Minibinder variants against a bacterial DUF4160 domain-containing protein

The target is a DUF4160 domain-containing protein from bacteria.

Target sequence: MPTLKRFTNCRIEIRSRDHMPPHFHVVMSDGRNCLVEIDSLEVFGEVKVFEIAEVIEWASNNKEQLMQEWKKWRP

Starting binder: QPLSLEESVERAVELSERFAGSVRAGRPGDEAAEALLRLARSTRSASAVFSQVRIFQRHLRAVGPDAERRYAPVRRELYRILLRADRQQ

The two are predicted to dock like this:
């Protein structure tokens, strides 16, 4: 699965699966992972919101792109 | 026999409501929390596990920040189960 976007200390990916609701993964440079729901921007994992504030801000302004990528990479 | 997505969601709501009700009443929420962990561990579908974790997180937050701190280990384990299930699909 391709990296959608890189940030200072992390990158985001969309991993196309039957897993609903629509979400993306944040992979931290230190090896930690979390899921972020696209609609709510709720974070699921041991990554604190302040650590990925750039991701959350970017995602809030780019939800349409995220949804298009979610739909595009579905098998 | 595995639960359907709908049955799994119904069970998670029931357990999460029991959890929240106990903690709001000043009682331990441990029994309901452990039952929810067993449900998540026995669930094959990552979609079902995601729904279960979302439901619990919503109820835990609604109880308040003290409950969130007290039951952080339960939430942490649910996150681990979710992330593992998502990787294995």
């Amino acid at each position: 699965m391709p990296t959608l976007k890189r940030f200072t200390n992390c990158r985001i990916e969309i991993r196309s699966r039957d897993h609903m609701p629509p979400h993306f993964h944040v992979v931290m440079s230190d090896g930690r992972n979390c899921l972020v729901e696209i609609d709510s921007l709720e974070v699921f994992g041991e990554v604190k919101v302040f650590e990925i504030a750039e991701v959350i801000e970017w995602a809030s302004n780019n939800k349409e792109q995220l949804m298009q990528e979610w739909k595009k990479w579905r098998p | 026999q595995p639960l359907s997505l709908e049955e799994s969601v119904e069970r998670a709501v029931e357990l999460s409501e029991r959890f929240a009700g106990s903690v709001r009443a000043g009682r331990p929420g441990d029994e309901a929390a452990e039952a929810l962990l067993r449900l998540a561990r026995s669930t094959r579908s990552a979609s079902a596990v995601f729904s279960q974790v979302r439901i619990f997180q919503r109820h835990l937050r609604a109880v308040g920040p003290d409950a969130e701190r007290r039951y952080a280990p339960v939430r942490r384990e649910l996150y681990r189960i979710l992330l593992r299930a998502d990787r294995q699909q």

All structures and binding effects described here are computed, and however reasonable they look, none has been measured.

Variant 1. What does F50→L, in the binder's third helix, do to the starting design? Result: The mutation is predicted to be very harmful. F50 rests against the target's M20, P21 and F44, whereas with leucine the binder has no reliable placement. Leucine is also hydrophobic, so the likely shortfall is shape: a branched side chain cannot offer these residues the flat face of a ring. The starting design remains the incumbent, the best so far.

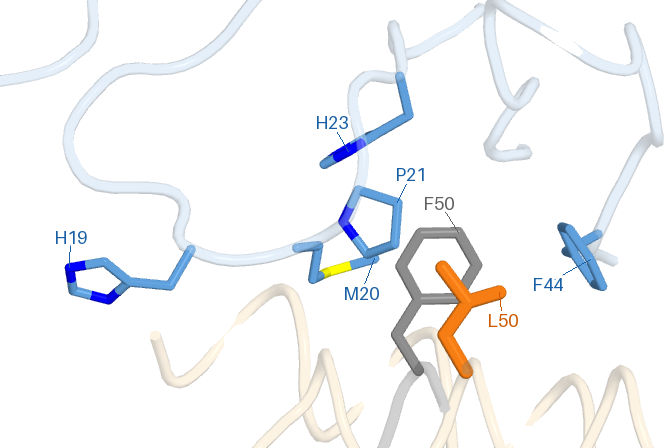
F50→L beside the target's H19, M20, P21, H23 and F44, with the old side chain in gray, the new one in orange and target residues in blue. Only one of the repeated predictions is pictured each time, with dashes for its possible hydrogen bonds; some don't hold up in repeat predictions, and the text doesn't count them.

Variant 2. How does the binder fare with Y79→P and D86→M, both in its fourth helix? Result: Together they are predicted to be very harmful, and neither is kept. Y79 lies against the target's F44 and G45, while D86 hydrogen-bonds to the target's H19 and H25. The variant yields no dependable complex. Proline tends to break helices and methionine is a poor hydrogen-bonding partner for histidine, so either could be responsible.

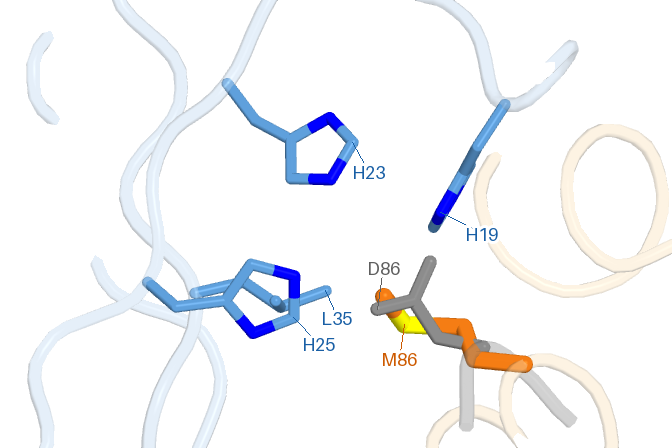
D86→M with the target's H19, H23, H25 and L35, the variant laid onto the earlier design's pose.

Variant 3. What follows from R54→Q in the third helix and L82→I in the fourth? Result: The pair is predicted to be severely harmful, so the incumbent stays. R54 forms a salt bridge with the target's E37 and leans on its P21 and F44, and L82 touches the target's L35. No trustworthy binding mode emerges afterward. Glutamine lacks the charge for the bridge, while isoleucine branches near the backbone and may fit differently from leucine.

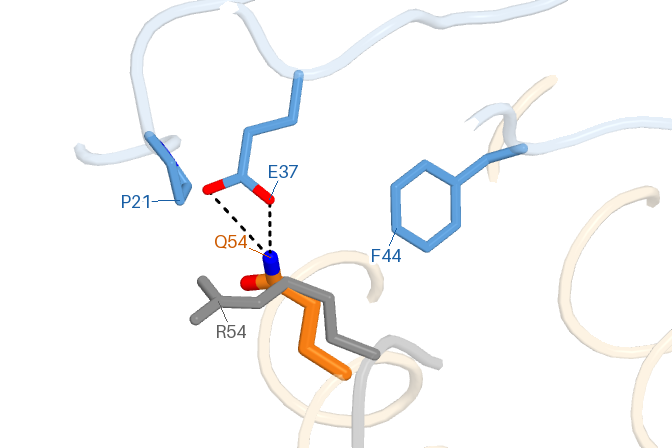
R54→Q with the target's P21, E37 and F44.

Variant 4. Suppose the third helix takes A46→T and the fourth takes Y79→M. What happens? Result: This combination is predicted to be harmful and is dropped. The binder's A46 only grazes the target's H19, while Y79 covers the target's F44 and G45. The variant's position on the target is uncertain. Threonine adds bulk and favors helices less than alanine, and methionine replaces a rigid ring with a flexible chain, but their effects cannot be separated.

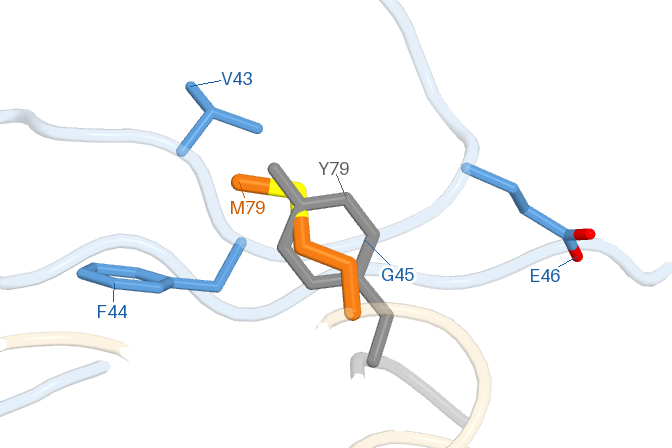
Y79→M with the target's V43, F44, G45 and E46.

Variant 5. What is the effect of F50→E and R54→K, one turn apart on the third helix? Result: The variant is predicted to be very harmful to binding and is set aside. In the incumbent, both residues touch the target's P21 and F44, and R54 pairs with the target's E37. The new side chains give no credible arrangement. Lysine preserves the positive charge, but glutamate brings a negative one to a largely nonpolar patch near E37, a plausible source of trouble.

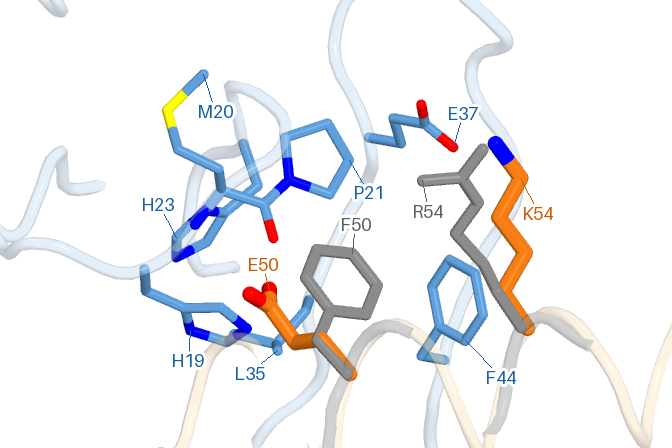
F50→E and R54→K with the target's H19, M20, P21, H23, L35, E37 and F44, the variant laid onto the earlier design's pose.

Variant 6. How do Y79→S and L82→A affect the fourth helix's fit? Result: Making both changes is predicted to be highly harmful, and the incumbent stands. The original residues cover the target's F44, G45 and L35. Serine and alanine are much shorter and probably leave some of that strand surface bare, though the modelled complex is too uncertain to show it.

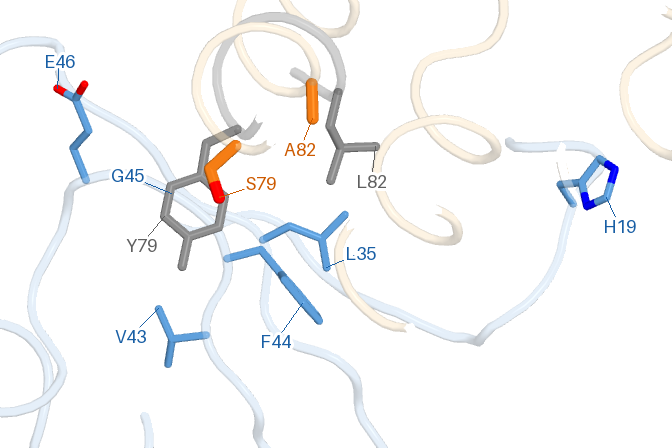
Y79→S and L82→A with the target's H19, L35, V43, F44, G45 and E46.

Variant 7. What if F50→L is combined with D86→Y? Result: This too is predicted to be very harmful, and it is discarded. The binder gives up the ring that meets the target's M20, P21 and F44, along with the carboxylate that bonds to its H19 and H25, and has no convincing placement. Because F50→L alone is already very damaging, little can be learned about the tyrosine.

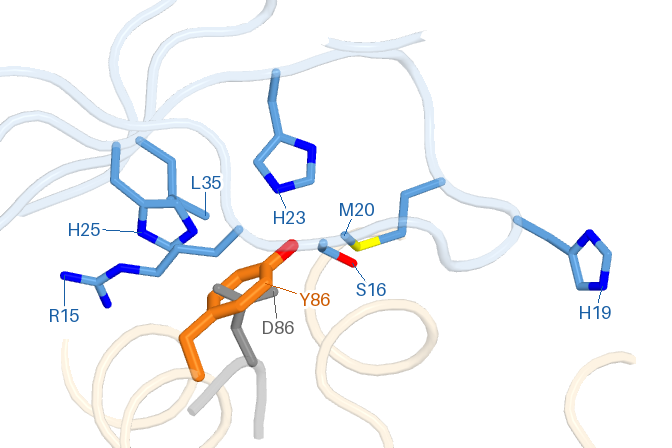
D86→Y with the target's R15, S16, H19, M20, H23, H25 and L35.

Variant 8. What comes of Y79→N together with Q89→L at the binder's C-terminus? Result: The pair is predicted to be harmless, with no clear gain, so the incumbent is unchanged. N79 retains contact with the target's F44 and G45 and adds a hydrogen bond to the G45 backbone. L89 meets the target's H19, where glutamine only brushed its R17 and D18. However, the binder's S47 loses its bond to the D18 backbone, F50 leaves the target's M20, R54 leaves its P21, and D86 approaches the like-charged D18. The gains and losses may cancel.

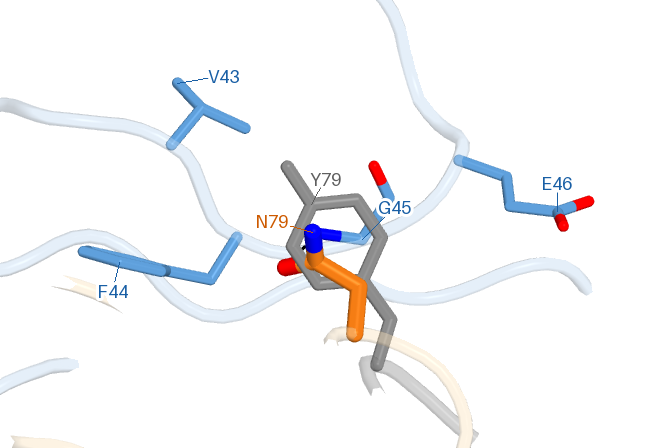
Y79→N with the target's V43, F44, G45 and E46.

Variant 9. How does Y79→V perform alongside D86→Y? Result: These mutations are predicted to be strongly harmful and are not retained. The contacts at stake are Y79's with the target's F44 and G45, and D86's with its H19 and H25. No reliable complex forms in the prediction. Valine offers neither tyrosine's broad ring nor asparagine's amide, and a tyrosine at 86 may be too large beside the histidines.

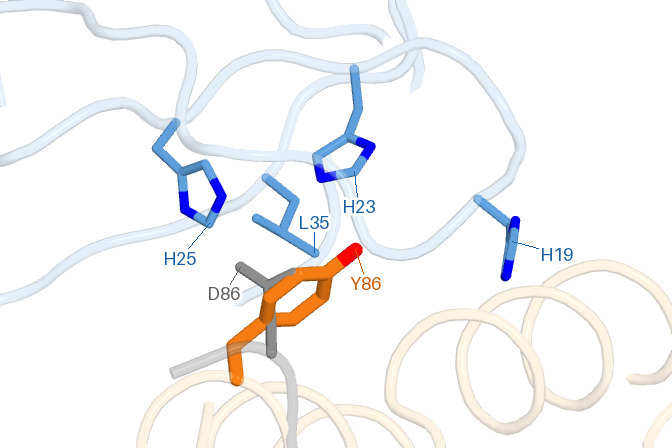
D86→Y with the target's H19, H23, H25 and L35.

Variant 10. What do A46→H and D86→V, on neighboring helices, do together? Result: Their joint effect is predicted to be harmful, leaving the incumbent in place. Both original residues adjoin the target's H19, A46 only faintly and D86 through a hydrogen bond. The variant cannot be placed with confidence. Valine's side chain cannot bond to H19 or H25, and a histidine at 46 may crowd the same target loop.

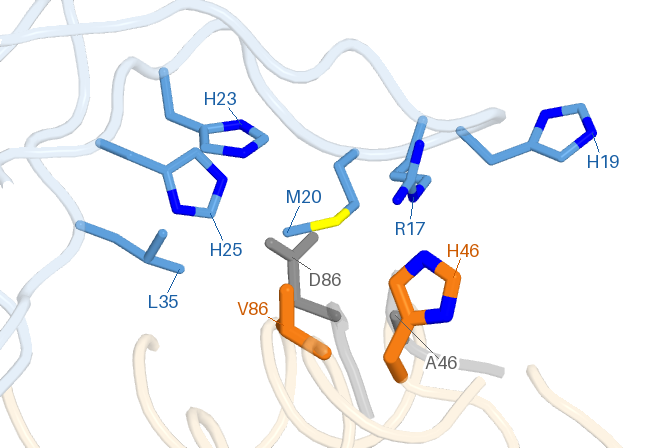
D86→V and A46→H with the target's R17, H19, M20, H23, H25 and L35.

Variant 11. What happens when A46→L accompanies L82→A? Result: The exchange is predicted to be very harmful and is rejected. It adds bulk where the binder skims the target's H19 and removes bulk where it meets the target's L35, leaving no well-defined binding mode. Crowding at one site or a gap at the other could explain this. L82→A also appears in variant 6, but is never tried alone.

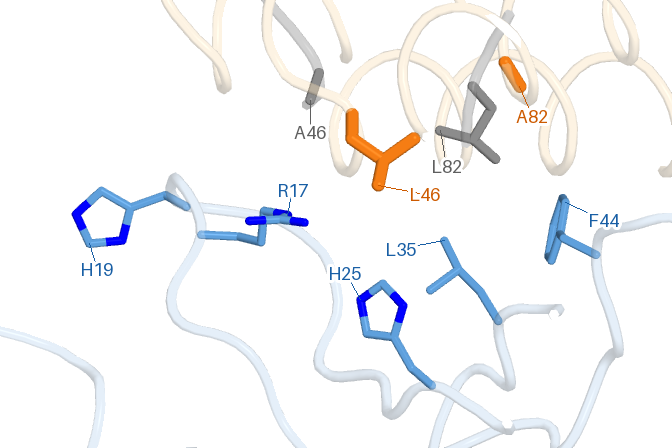
L82→A and A46→L with the target's R17, H19, H25, L35 and F44.

Variant 12. What is the effect of D66→E with Y79→N, both in the fourth helix? Result: The pair is predicted to be helpful and becomes the incumbent. N79 again touches the target's F44 and G45 and bonds to the G45 backbone, while position 66 has no lasting target contact before or after. The binder's D86 gains a salt bridge to the target's R15, and R54 now lies against its E37. As in variant 8, S47 loses its bond to the target's D18, F50 its contact with M20, and R54 its contact with P21. The amide seems suited to the exposed target backbone, but the different outcomes of the two variants prevent crediting it alone.

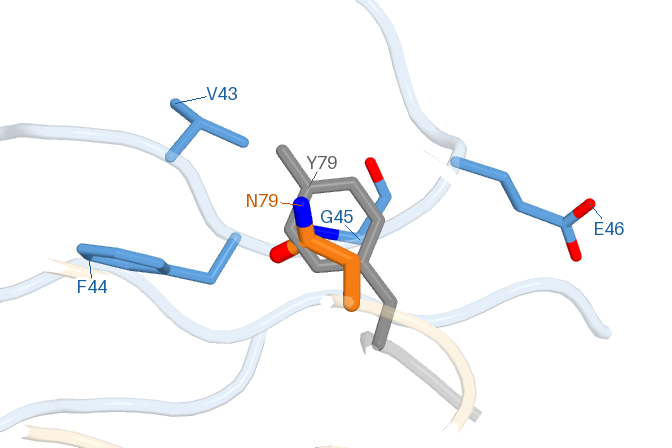
Y79→N with the target's V43, F44, G45 and E46.

Variant 13. How does the new incumbent respond to S47→L in the third helix and L83→M in the fourth? Result: The changes are predicted to be harmful, and neither carries forward. S47 hydrogen-bonds to the backbone of the target's M20, whereas leucine merely rests against that residue. M83 keeps leucine's contact with the target's L35 and extends to its N33, C34 and G45. Wider contact brings no net benefit here, perhaps because it cannot offset the lost hydrogen bond.

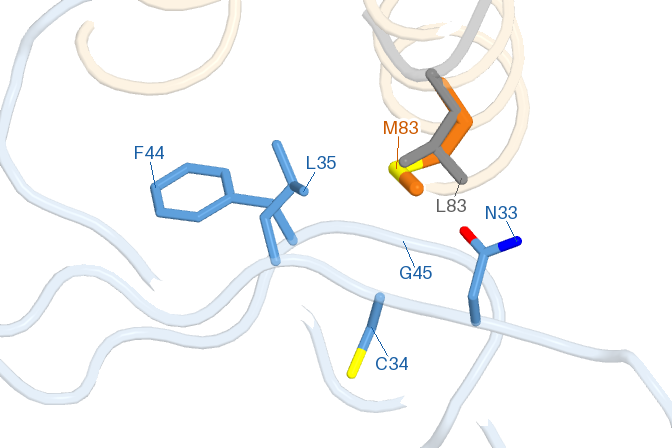
L83→M with the target's N33, C34, L35, F44 and G45.

Variant 14. What does the charge reversal R58→E do in the third helix? Result: It is predicted to be harmful, so arginine stays. In the incumbent, R58 forms salt bridges with the target's E37 and E42. Glutamate instead sets a negative charge near E42, and the binder's Q57 loses its hydrogen bond to the target's V43 backbone. Replacing attraction with repulsion is a likely cause.

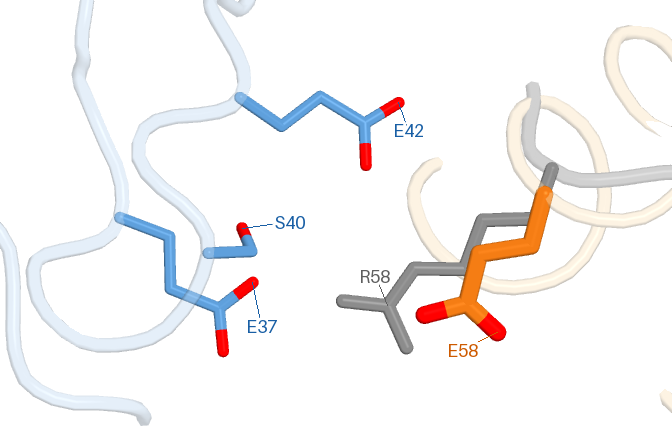
R58→E with the target's E37, S40 and E42.

Variant 15. And what about the uncharged replacement R58→M? Result: This mutation is also predicted to be harmful and is not kept. Methionine gives up the bridges to the target's E37 and E42 and finds no persistent contact of its own. Since it introduces no repulsion, the comparison suggests that the positive charge itself is valuable.

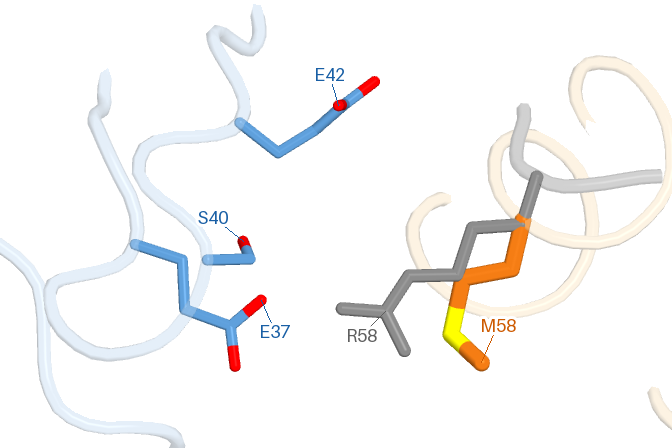
R58→M with the target's E37, S40 and E42.

Variant 16. What follows from S51→Y in the third helix? Result: The mutation is predicted to be very helpful, giving a new incumbent. Serine makes no consistent target contact, but tyrosine reaches the target's P21. Aromatic rings stack well against proline, which probably explains the gain. The benefit comes even though the binder's R75 now sits near the target's like-charged K48.

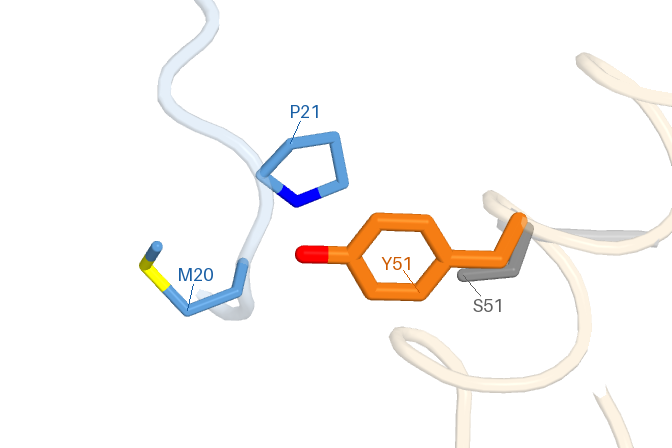
S51→Y with the target's M20 and P21.

Variant 17. How do F50→H in the third helix and R80→S in the fourth change the design? Result: Together they are predicted to be helpful, and both join the incumbent. F50 by now touches the target's H19, P21, H23, L35 and F44. Histidine stays against H19, P21 and F44, lets go of H23 and L35, and adds hydrogen bonds to H19 and E37. S80 abandons arginine's salt bridge to the target's E46, and the binder's R54 no longer lies against E37, though their salt bridge remains. Unlike leucine or glutamate, histidine preserves a flat ring, and its polar atoms may add to the fit, but its share of the gain is not isolated.

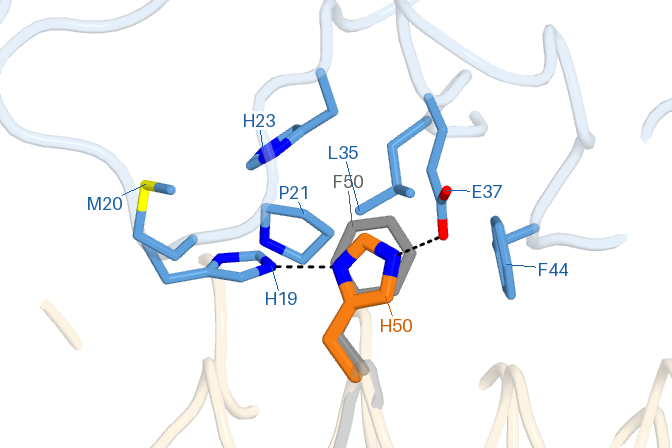
F50→H with the target's H19, M20, P21, H23, L35, E37 and F44.

Variant 18. What do A46→Y and Q57→K, both in the third helix, do? Result: The pair is predicted to be very harmful, and the incumbent holds. A46 now sits against the target's H19, while Q57 hydrogen-bonds to the target's E42 and V43 backbone and touches its F44. The variant has no dependable placement. Tyrosine may not fit alanine's space, and lysine, though attracted to E42, cannot both donate and accept hydrogen bonds as glutamine can.

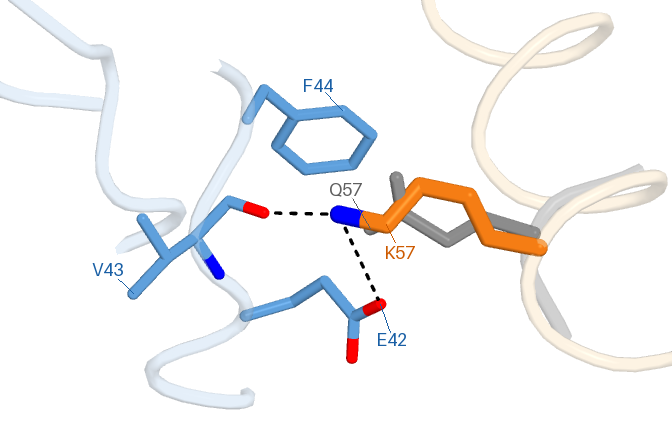
Q57→K with the target's E42, V43 and F44.

The best design overall is variant 17, carrying F50→H, S51→Y, D66→E, Y79→N and R80→S. It is predicted to bind far better than the start, with a confidently modelled interface.

Final binder: QPLSLEESVERAVELSERFAGSVRAGRPGDEAAEALLRLARSTRSASAVHYQVRIFQRHLRAVGPEAERRYAPVRRELNSILLRADRQQ

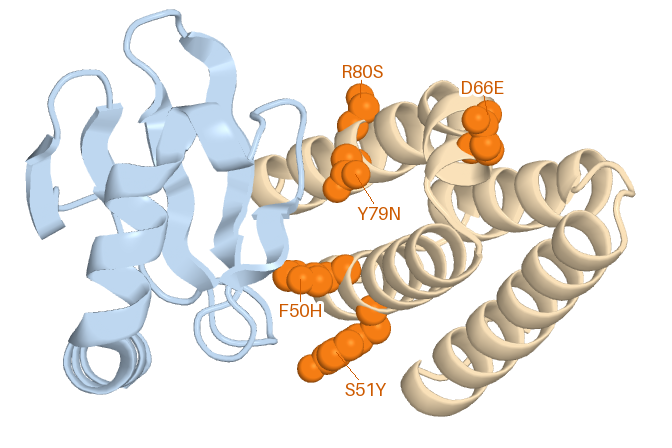
The whole final complex, with the target in pale blue, the binder in pale orange and side chains that differ from the start as orange spheres.

The predictions favor a binder whose third and fourth helices cover the target's H19–P21 loop and the strand surface around its L35 and F44. Near the target's P21, they favor rings: histidine at binder position 50 and tyrosine at 51, the latter being the clearest single gain. Nonpolar V53, L82 and L83 on the binder cover the target's F44 and L35. The target's acidic E37 and E42 suit the binder's arginines at 54, 58 and 61, with the most direct evidence at 58.

The favored design also has well-placed polar groups. The binder's S47, Q57 and N79 bond to the target backbone at M20, V43 and G45, respectively, and its D86 engages the target's R15, H19 and H25.

The predictions argue against leucine at binder position 50 and against removing or reversing the charge at 58. They also disfavor enlarging A46, shrinking L82 and replacing S47, Q57 or D86, although that evidence comes only from paired mutations.